Target, a BF3164 family lipoprotein from Bacteroides fragilis: MAELPFDAGEVSGLEKGTVFGGILKANSKQSKFVLSIRASDVFEIYRVSDDGINRVYVSPFKHIPKTWKKGGGYAIDYNQSIGGIKNIAVSDDLICFSLFLQNYNEAAKTDFASNELFCFDWDGNKVKKYVLPFPIGNFCIDGTHIYGVRNFEDKIIIYRFNM

Starting design, a 69-residue minibinder: MIEEFTFSKEEFDRMVRKAAEYFGVSEDDVLALLEHPSPDSLLFEPDRAFSSKAKAVIVTKSGEVFPVN

Co-folded model of the target and the binder:
Amino acid sequence: MAELPFDAGEVSGLEKGTVFGGILKANSKQSKFVLSIRASDVFEIYRVSDDGINRVYVSPFKHIPKTWKKGGGYAIDYNQSIGGIKNIAVSDDLICFSLFLQNYNEAAKTDFASNELFCFDWDGNKVKKYVLPFPIGNFCIDGTHIYGVRNFEDKIIIYRFNM
Amino acid sequence: MIEEFTFSKEEFDRMVRKAAEYFGVSEDDVLALLEHPSPDSLLFEPDRAFSSKAKAVIVTKSGEVFPVN
Repeated sequence: MAELPFDAGEVSGLEKGTVFGGILKANSKQSKFVLSIRASDVFEIYRVSDDGINRVYVSPFKHIPKTWKKGGGYAIDYNQSIGGIKNIAVSDDLICFSLFLQNYNEAAKTDFASNELFCFDWDGNKVKKYVLPFPIGNFCIDGTHIYGVRNFEDKIIIYRFNM
Repeated sequence: MIEEFTFSKEEFDRMVRKAAEYFGVSEDDVLALLEHPSPDSLLFEPDRAFSSKAKAVIVTKSGEVFPVN
């Protein structure tokens, strides 16, 4: 993985993965993958080729993880950090995720609820944003539909809508 | 237009369990594979086959599993 796209102090390559690395998803051909960065609105897109693994996109970001030194390394300060990419679903054409833009501890009070879904292509271009009338839970996409699960009282509701 | 398909928790848990058993994966992994709901069943299709298993399965409310190639 490439260096962090923001200054977080002297962070080793292992620490980038173990401390800052979030959700990792690859396209079906495993020629590209998306990586979110914990406690931030940052995601990266990498391309896999015969020449190795190269970062080809870094999202614009407004929030970076806040950290503090803990023993011999860095830890994320969740009291000071804002945001996170909660879920990522991918298809051959799209990367879609939910995002919370609140203090991490405040977001936890609502189980990181968000009703907005952001979709990008594998080149990092924004394709569409969806606003649902309920919080987004686990979801997946198949290139034409979004499928998700939500609870209501004692029932499980499976929802589907066109992208 | 958002379509909704409603199941009891017992029915849903049974369907998820049966799909997870079929593919040999965790129930959390199966939730990410859920597609094509109907009033009486759910379809589960992983992005990749984990073995010689079918491409997908349809699981009914009663827990019957129908592999789909």

The site lies on a group of β-strands in the target. The binder's first strand pairs with one of them, its E3, F5 and F7 making backbone hydrogen bonds to target R160, I158 and I156. Binder E3 and E4 form salt bridges with target R160 and R150, and binder I2 rests against target P133, F134 and F161. From the binder's first helix, F12 covers target V149, I156 and I158. Its second strand, L34 to P37, lies over target Y147 and I158, near the acidic D142.

All structures and binding changes here are computed, and none was measured in the lab. Substitutions are always in the binder. Each variant is made from, and compared with, the working design, meaning the best one so far, which at first is the starting design.

The L42N variant is predicted to bind the target worse. L42, on the binder's third strand, only grazes target I158, and with asparagine there the model cannot place the binder reliably. The leucine may complete the nonpolar cover over I158 or support the binder's own fold, and a polar amide would suit neither role.

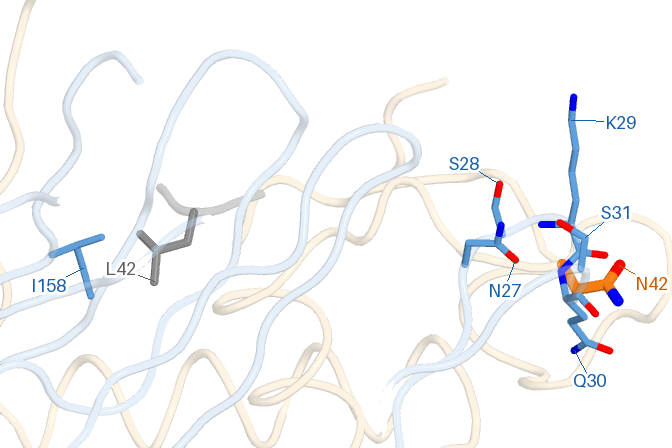
L42N laid onto the earlier pose near target I158 and N27 to S31, with the old side chain gray, the new one orange and target residues blue. Throughout, dashed lines are the polar contacts of just the one model drawn; the description keeps to bonds found in a majority of the models.

With I2T/L31I in place, predicted binding falls. I2 sits in the nonpolar patch formed by target P133, F134 and F161, while L31, in the second helix, just brushes target N138. The variant has no dependable pose. Threonine brings a hydroxyl to a greasy surface, and β-branched isoleucine is less at home in a helix than leucine, so either could be responsible.

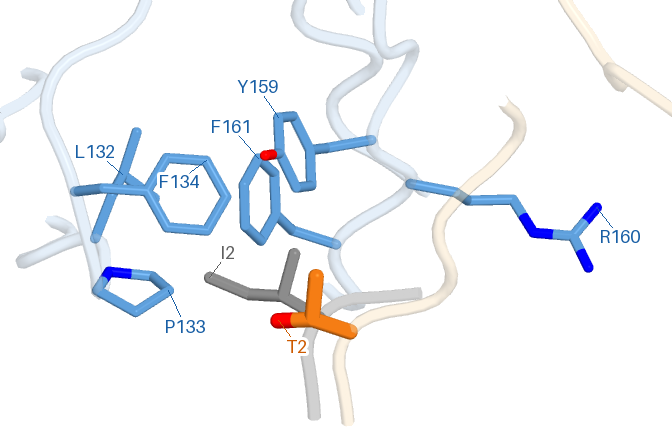
I2T beside target P133, F134 and F161.

Modeling suggests that, upon E4Q/L34M/P37L, the binder loses affinity for the target. In the working design, E4 pairs with target R150, L34 leans on target I158, and P37 touches both Y147 and I158. The variant gives up a charge and a rigid proline ring together, and its placement is too uncertain to show which change matters.

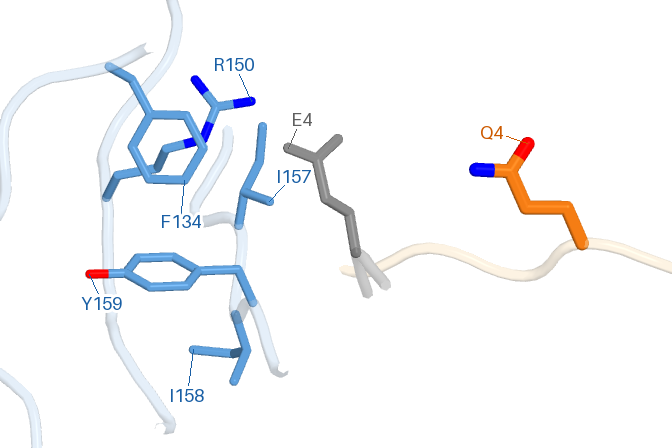
E4Q laid onto the earlier pose, near target R150 and I157.

In the event of F5L/P37Y, affinity for the target will probably drop sharply. F5 lies in the paired strand with its ring against target R160, and P37 fits against target Y147 and I158. No trustworthy complex emerges. Leucine lacks the flat face that suits an arginine neighbor, and tyrosine may be too bulky for the proline's place, but the effects cannot be separated.

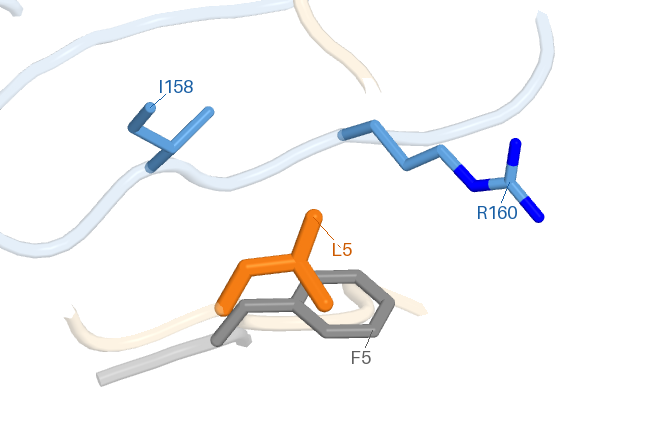
F5L next to target I158 and R160.

The E3D variant is expected to bind the target about as well, and is not carried forward. Aspartate keeps both the backbone hydrogen bond and the salt bridge to target R160. The long, flexible arginine can apparently reach an acid of either length.

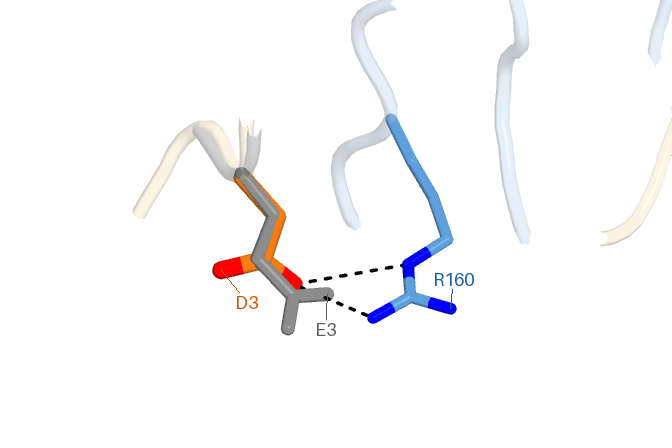
E3D and target R160.

With E3V/F7D/E35M in place, computed binding falls steeply, and the model finds no convincing way to dock the binder. Valine cannot form the salt bridge of E3 with target R160. Aspartate puts a charge where the F7 ring meets target I158, which is probably costly. Methionine removes the acid of E35 from beside target D142, but any benefit is hidden in this combination.

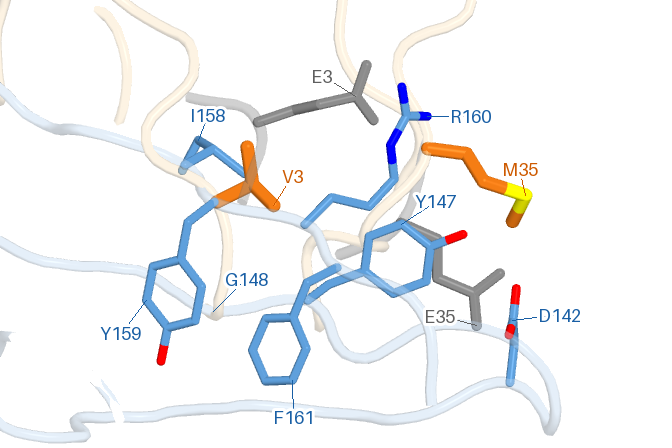
E35M and E3V laid onto the earlier pose, with target D142, Y147 and R160.

Modeling suggests that, upon H36N, the binder retains its affinity for the target. Asparagine hydrogen-bonds to target Y147 just as histidine does, so the imidazole ring seems dispensable. The working design keeps H36.

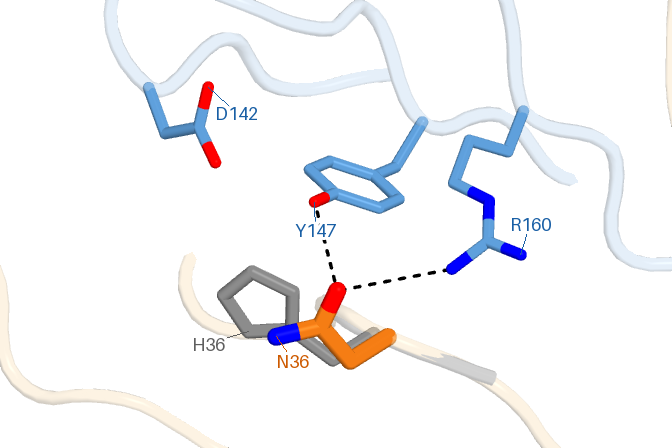
H36N among target D142, Y147 and R160.

In the event of I2Q, affinity for the target will probably decrease. The variant's binding position is uncertain, whereas isoleucine nestles against target P133, F134 and F161. As a lone substitution, this suggests that the patch prefers a nonpolar partner, which also fits the earlier loss with threonine at this position.

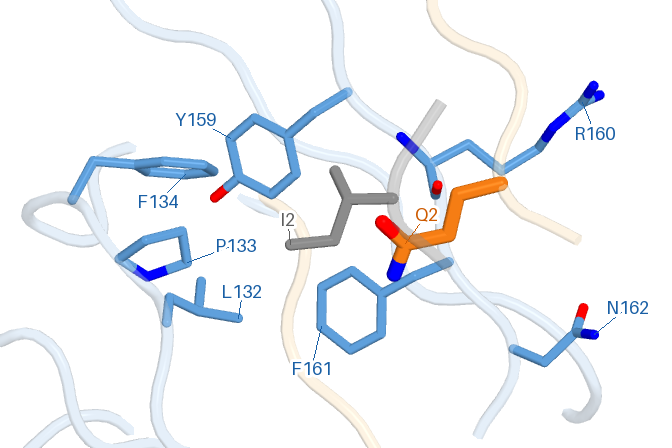
I2Q laid onto the earlier pose, by target P133, F134 and F161.

The M1S/F12Y/H36E variant is predicted to bind the target worse. M1 makes only glancing contact with target R160 and F161, F12 covers target V149, I156 and I158, and H36 hydrogen-bonds to target Y147. With no reliable structure for the variant, this result alone cannot be pinned on any one of them.

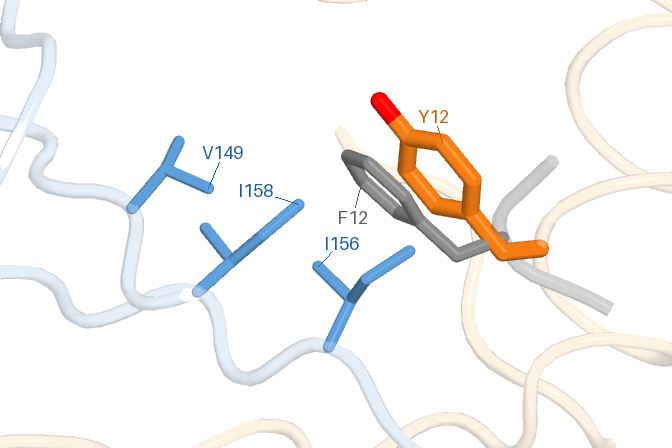
F12Y facing target V149, I156 and I158.

With F5Y in place, predicted binding stays level. Tyrosine keeps the backbone hydrogen bond to target I158 but loses the close contact with R160, while binder H36 settles against target Y147. The position appears to tolerate either aromatic ring, and F5 stays.

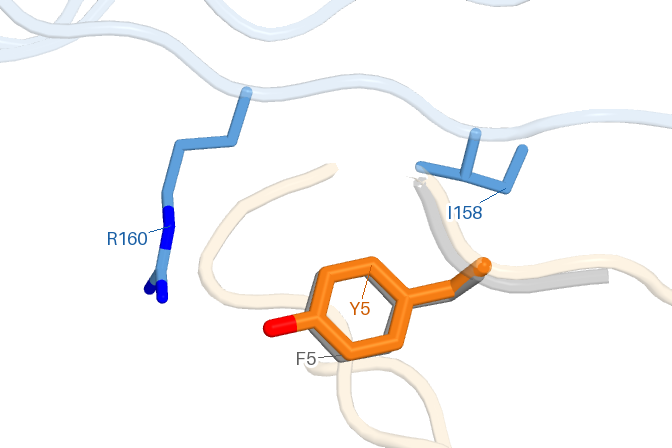
F5Y alongside target I158 and R160.

Modeling suggests that, upon M1E/E4P/F7H, the binder loses much of its affinity for the target. No credible pose remains. Besides changing the lightly touching M1, the variant removes the E4 salt bridge to target R150 and sets a more polar ring against target I158. Proline, which has no backbone NH, may also distort the paired strand. Any of these could contribute.

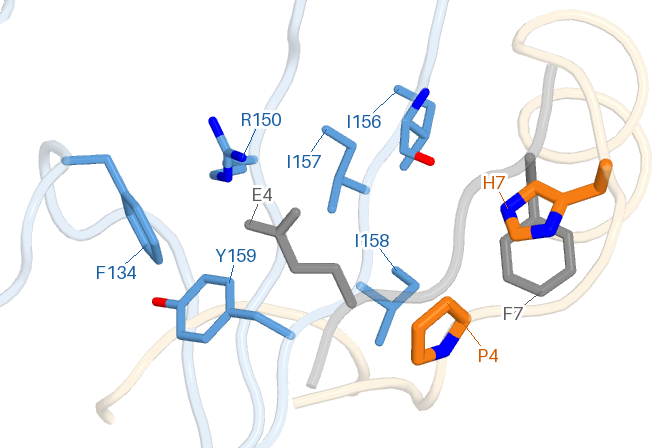
E4P and F7H laid onto the earlier pose, along target I156 to Y159 and near R150.

In the event of H36E, affinity for the target will probably increase, and this variant becomes the working design. The histidine's hydrogen bond to target Y147 gives way to a salt bridge with target R160. Glutamate also comes close to the like-charged target D142, but the attraction seems to outweigh that. Since neutral asparagine made no difference here, the charge is the likely source of the gain.

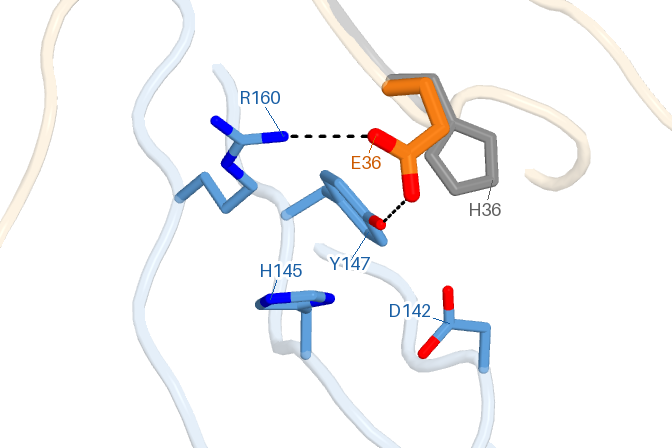
H36E among target D142, H145, Y147 and R160.

The K9L variant is expected to bind the target worse. K9, in the first helix, skims target D154 and I156, whereas leucine sits firmly against I156. The added nonpolar contact does not explain the loss. Possibly the lysine's positive charge is useful near D154.

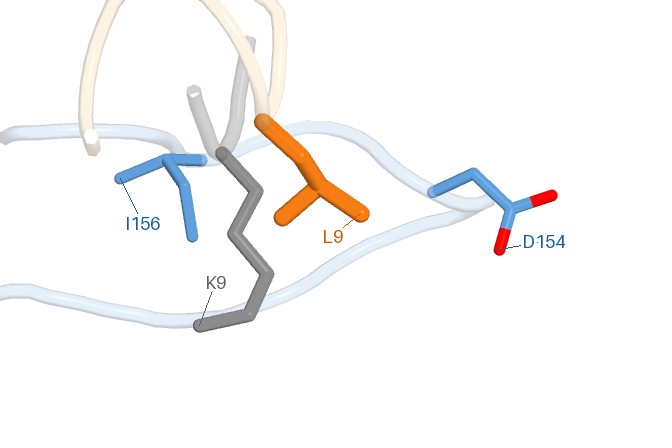
K9L near target D154 and I156.

With F12Y in place, predicted binding rises, and the substitution joins H36E in the working design. Tyrosine covers the same target V149, I156 and I158 as phenylalanine. The differences lie elsewhere: binder L31 now rests on target N138, F139 and V149, and E35 leaves target Y147. The hydroxyl may therefore act by shifting how the binder sits. This design differs from M1S/F12Y/H36E only at position 1, which points to M1S as the cause of that earlier loss.

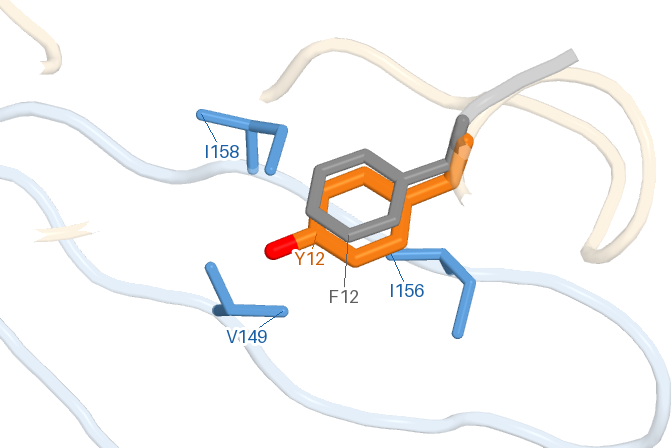
F12Y over target V149, I156 and I158.

Modeling suggests that, upon E35F, the binder loses affinity for the target. Locally the exchange looks favorable, as an acid next to target D142 becomes a ring against target Y147. Binder E4 and F5 also gain contacts along target I158 to R160. However, the E4 salt bridge to target R150 breaks, F7 leaves target I158, and Y12 leaves V149. In this setting the ring may fit only by disturbing the rest of the interface.

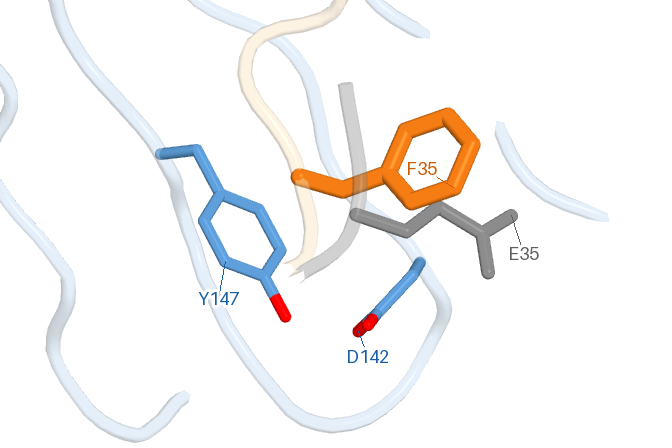
E35F near target D142 and Y147.

In the event of I2V/L33G/E35F, affinity for the target will probably increase, and all three substitutions enter the working design. F35 now lies in a broad pocket lined by target N138, F139, C140, Y147, V149 and I158. V2 keeps target Y159 and F161 but gives up P133 and F134. G33, replacing a loop leucine with no stable target contact, lightly touches C140.

The E4 salt bridge and the Y12 contact with target V149 are lost here too, so those losses cannot by themselves account for the result with E35F alone. A flexible glycine plausibly lets the ring reach the pocket, although its effect is not separated from that of I2V.

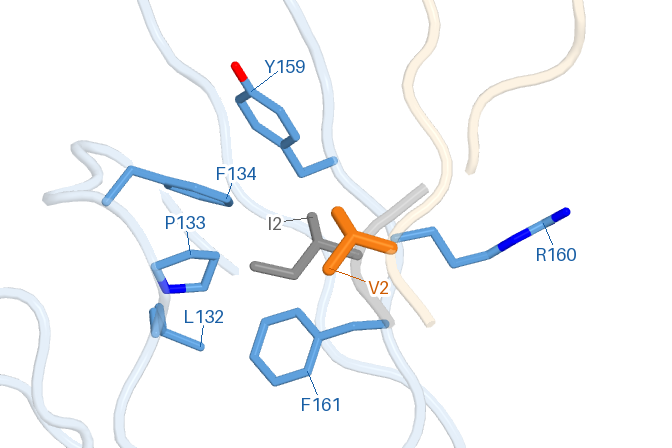
I2V beside target P133, F134, Y159 and F161.

The L34F variant is predicted to bind the target much worse. L34 at this stage touches target C140 and Y147, and phenylalanine extends further, to V149 and I158. These belong to the pocket occupied by binder F35, which loses target N138 and F139 and moves against D142. The backbone hydrogen bond from binder A32 to target K25 also disappears. In this pose the neighboring rings seem to compete for the same space.

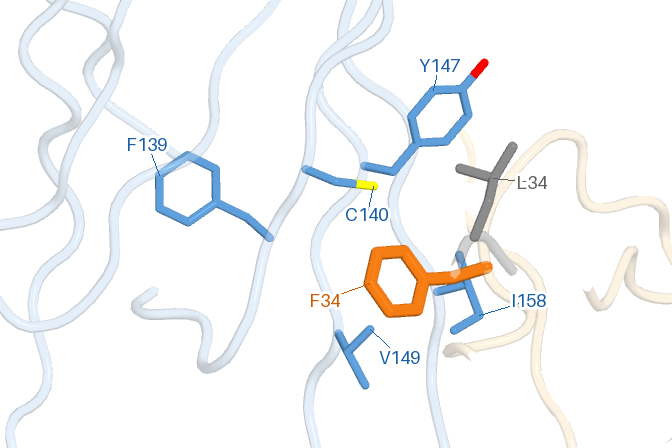
L34F with the old binder laid onto the new pose, near target C140, Y147, V149 and I158.

With V2Y/E3W/F35Y in place, computed binding falls a long way, and the binder has no well-defined position. Tyrosine is much larger than the valine beside target Y159 and F161, tryptophan removes the salt bridge to target R160, and Y35 adds a hydroxyl to a largely nonpolar pocket. Crowding and lost charge are both plausible causes.

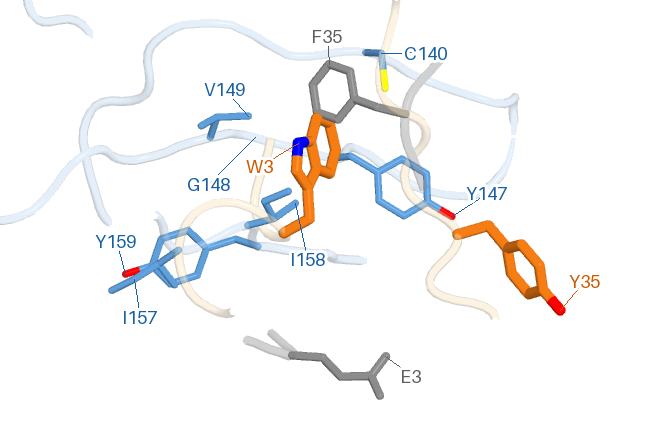
F35Y and E3W laid onto the earlier pose, with target C140, Y147, V149 and Y159.

Modeling suggests that, upon L34F/R48W, the binder gains affinity for the target, and both substitutions are kept. This time F34 lies against target C140, I141, D142 and Y147, leaving F35 its pocket, and binder D47 gains contact with target K25. Because L34F alone is strongly unfavorable, R48W makes the difference in this background. Yet neither arginine nor tryptophan at this loop position holds a lasting contact with the target. The effect is presumably indirect, perhaps through the shape of the loop that carries D47.

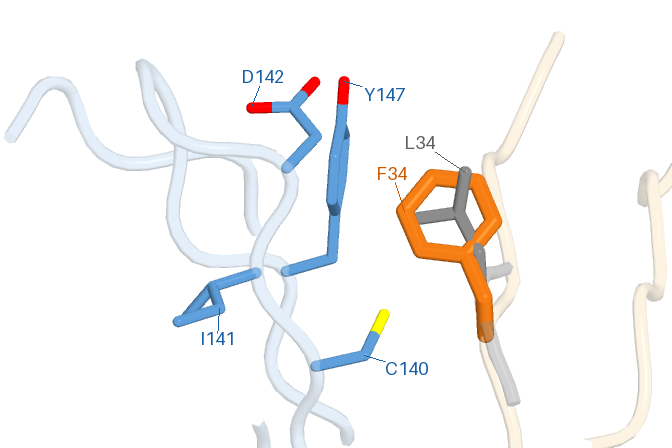
L34F against target C140, I141, D142 and Y147.

This variant is the best overall. It carries I2V/F12Y/L33G/L34F/E35F/H36E/R48W, has a confidently modeled interface, and is predicted to bind far better than the starting design.

Final design: MVEEFTFSKEEYDRMVRKAAEYFGVSEDDVLAGFFEPSPDSLLFEPDWAFSSKAKAVIVTKSGEVFPVN

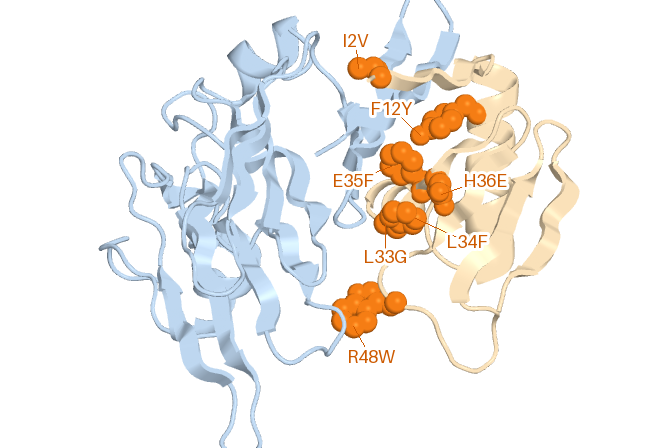
The whole final complex, with the target pale blue, the binder pale orange and the side chains that differ from the start as orange spheres.

The predictions favor a binder that pairs a strand with target I156 to R160, through the backbone of binder positions 3, 5 and 7. Along that strand they favor a modest nonpolar side chain at 2, an acid of either length at 3 for target R160, phenylalanine or tyrosine at 5, and phenylalanine at 7 over target I158. In the first helix, lysine is preferred to leucine at 9, and tyrosine to phenylalanine at 12.

The second strand supplies the other main contact. F35 fills the pocket between target F139, C140, Y147, V149 and I158, with F34 beside it toward I141 and P37 against Y147 and I158. Glutamate is favored at 36, where it first pairs with target R160 and in the final model hydrogen-bonds to Y147. At the rim, binder A32 and D47 hold target K25 by a backbone hydrogen bond and a salt bridge.

The predictions disfavor polar replacements for M1, I2 and L42, even though M1 and L42 begin with only slight contact. Changes to F7, P37 and the charge of E3 also call for caution, though they appear only in combinations. Bulky rings on the second strand are best not added in isolation: F35 is favored only in the company of I2V/L33G, and F34 only with R48W.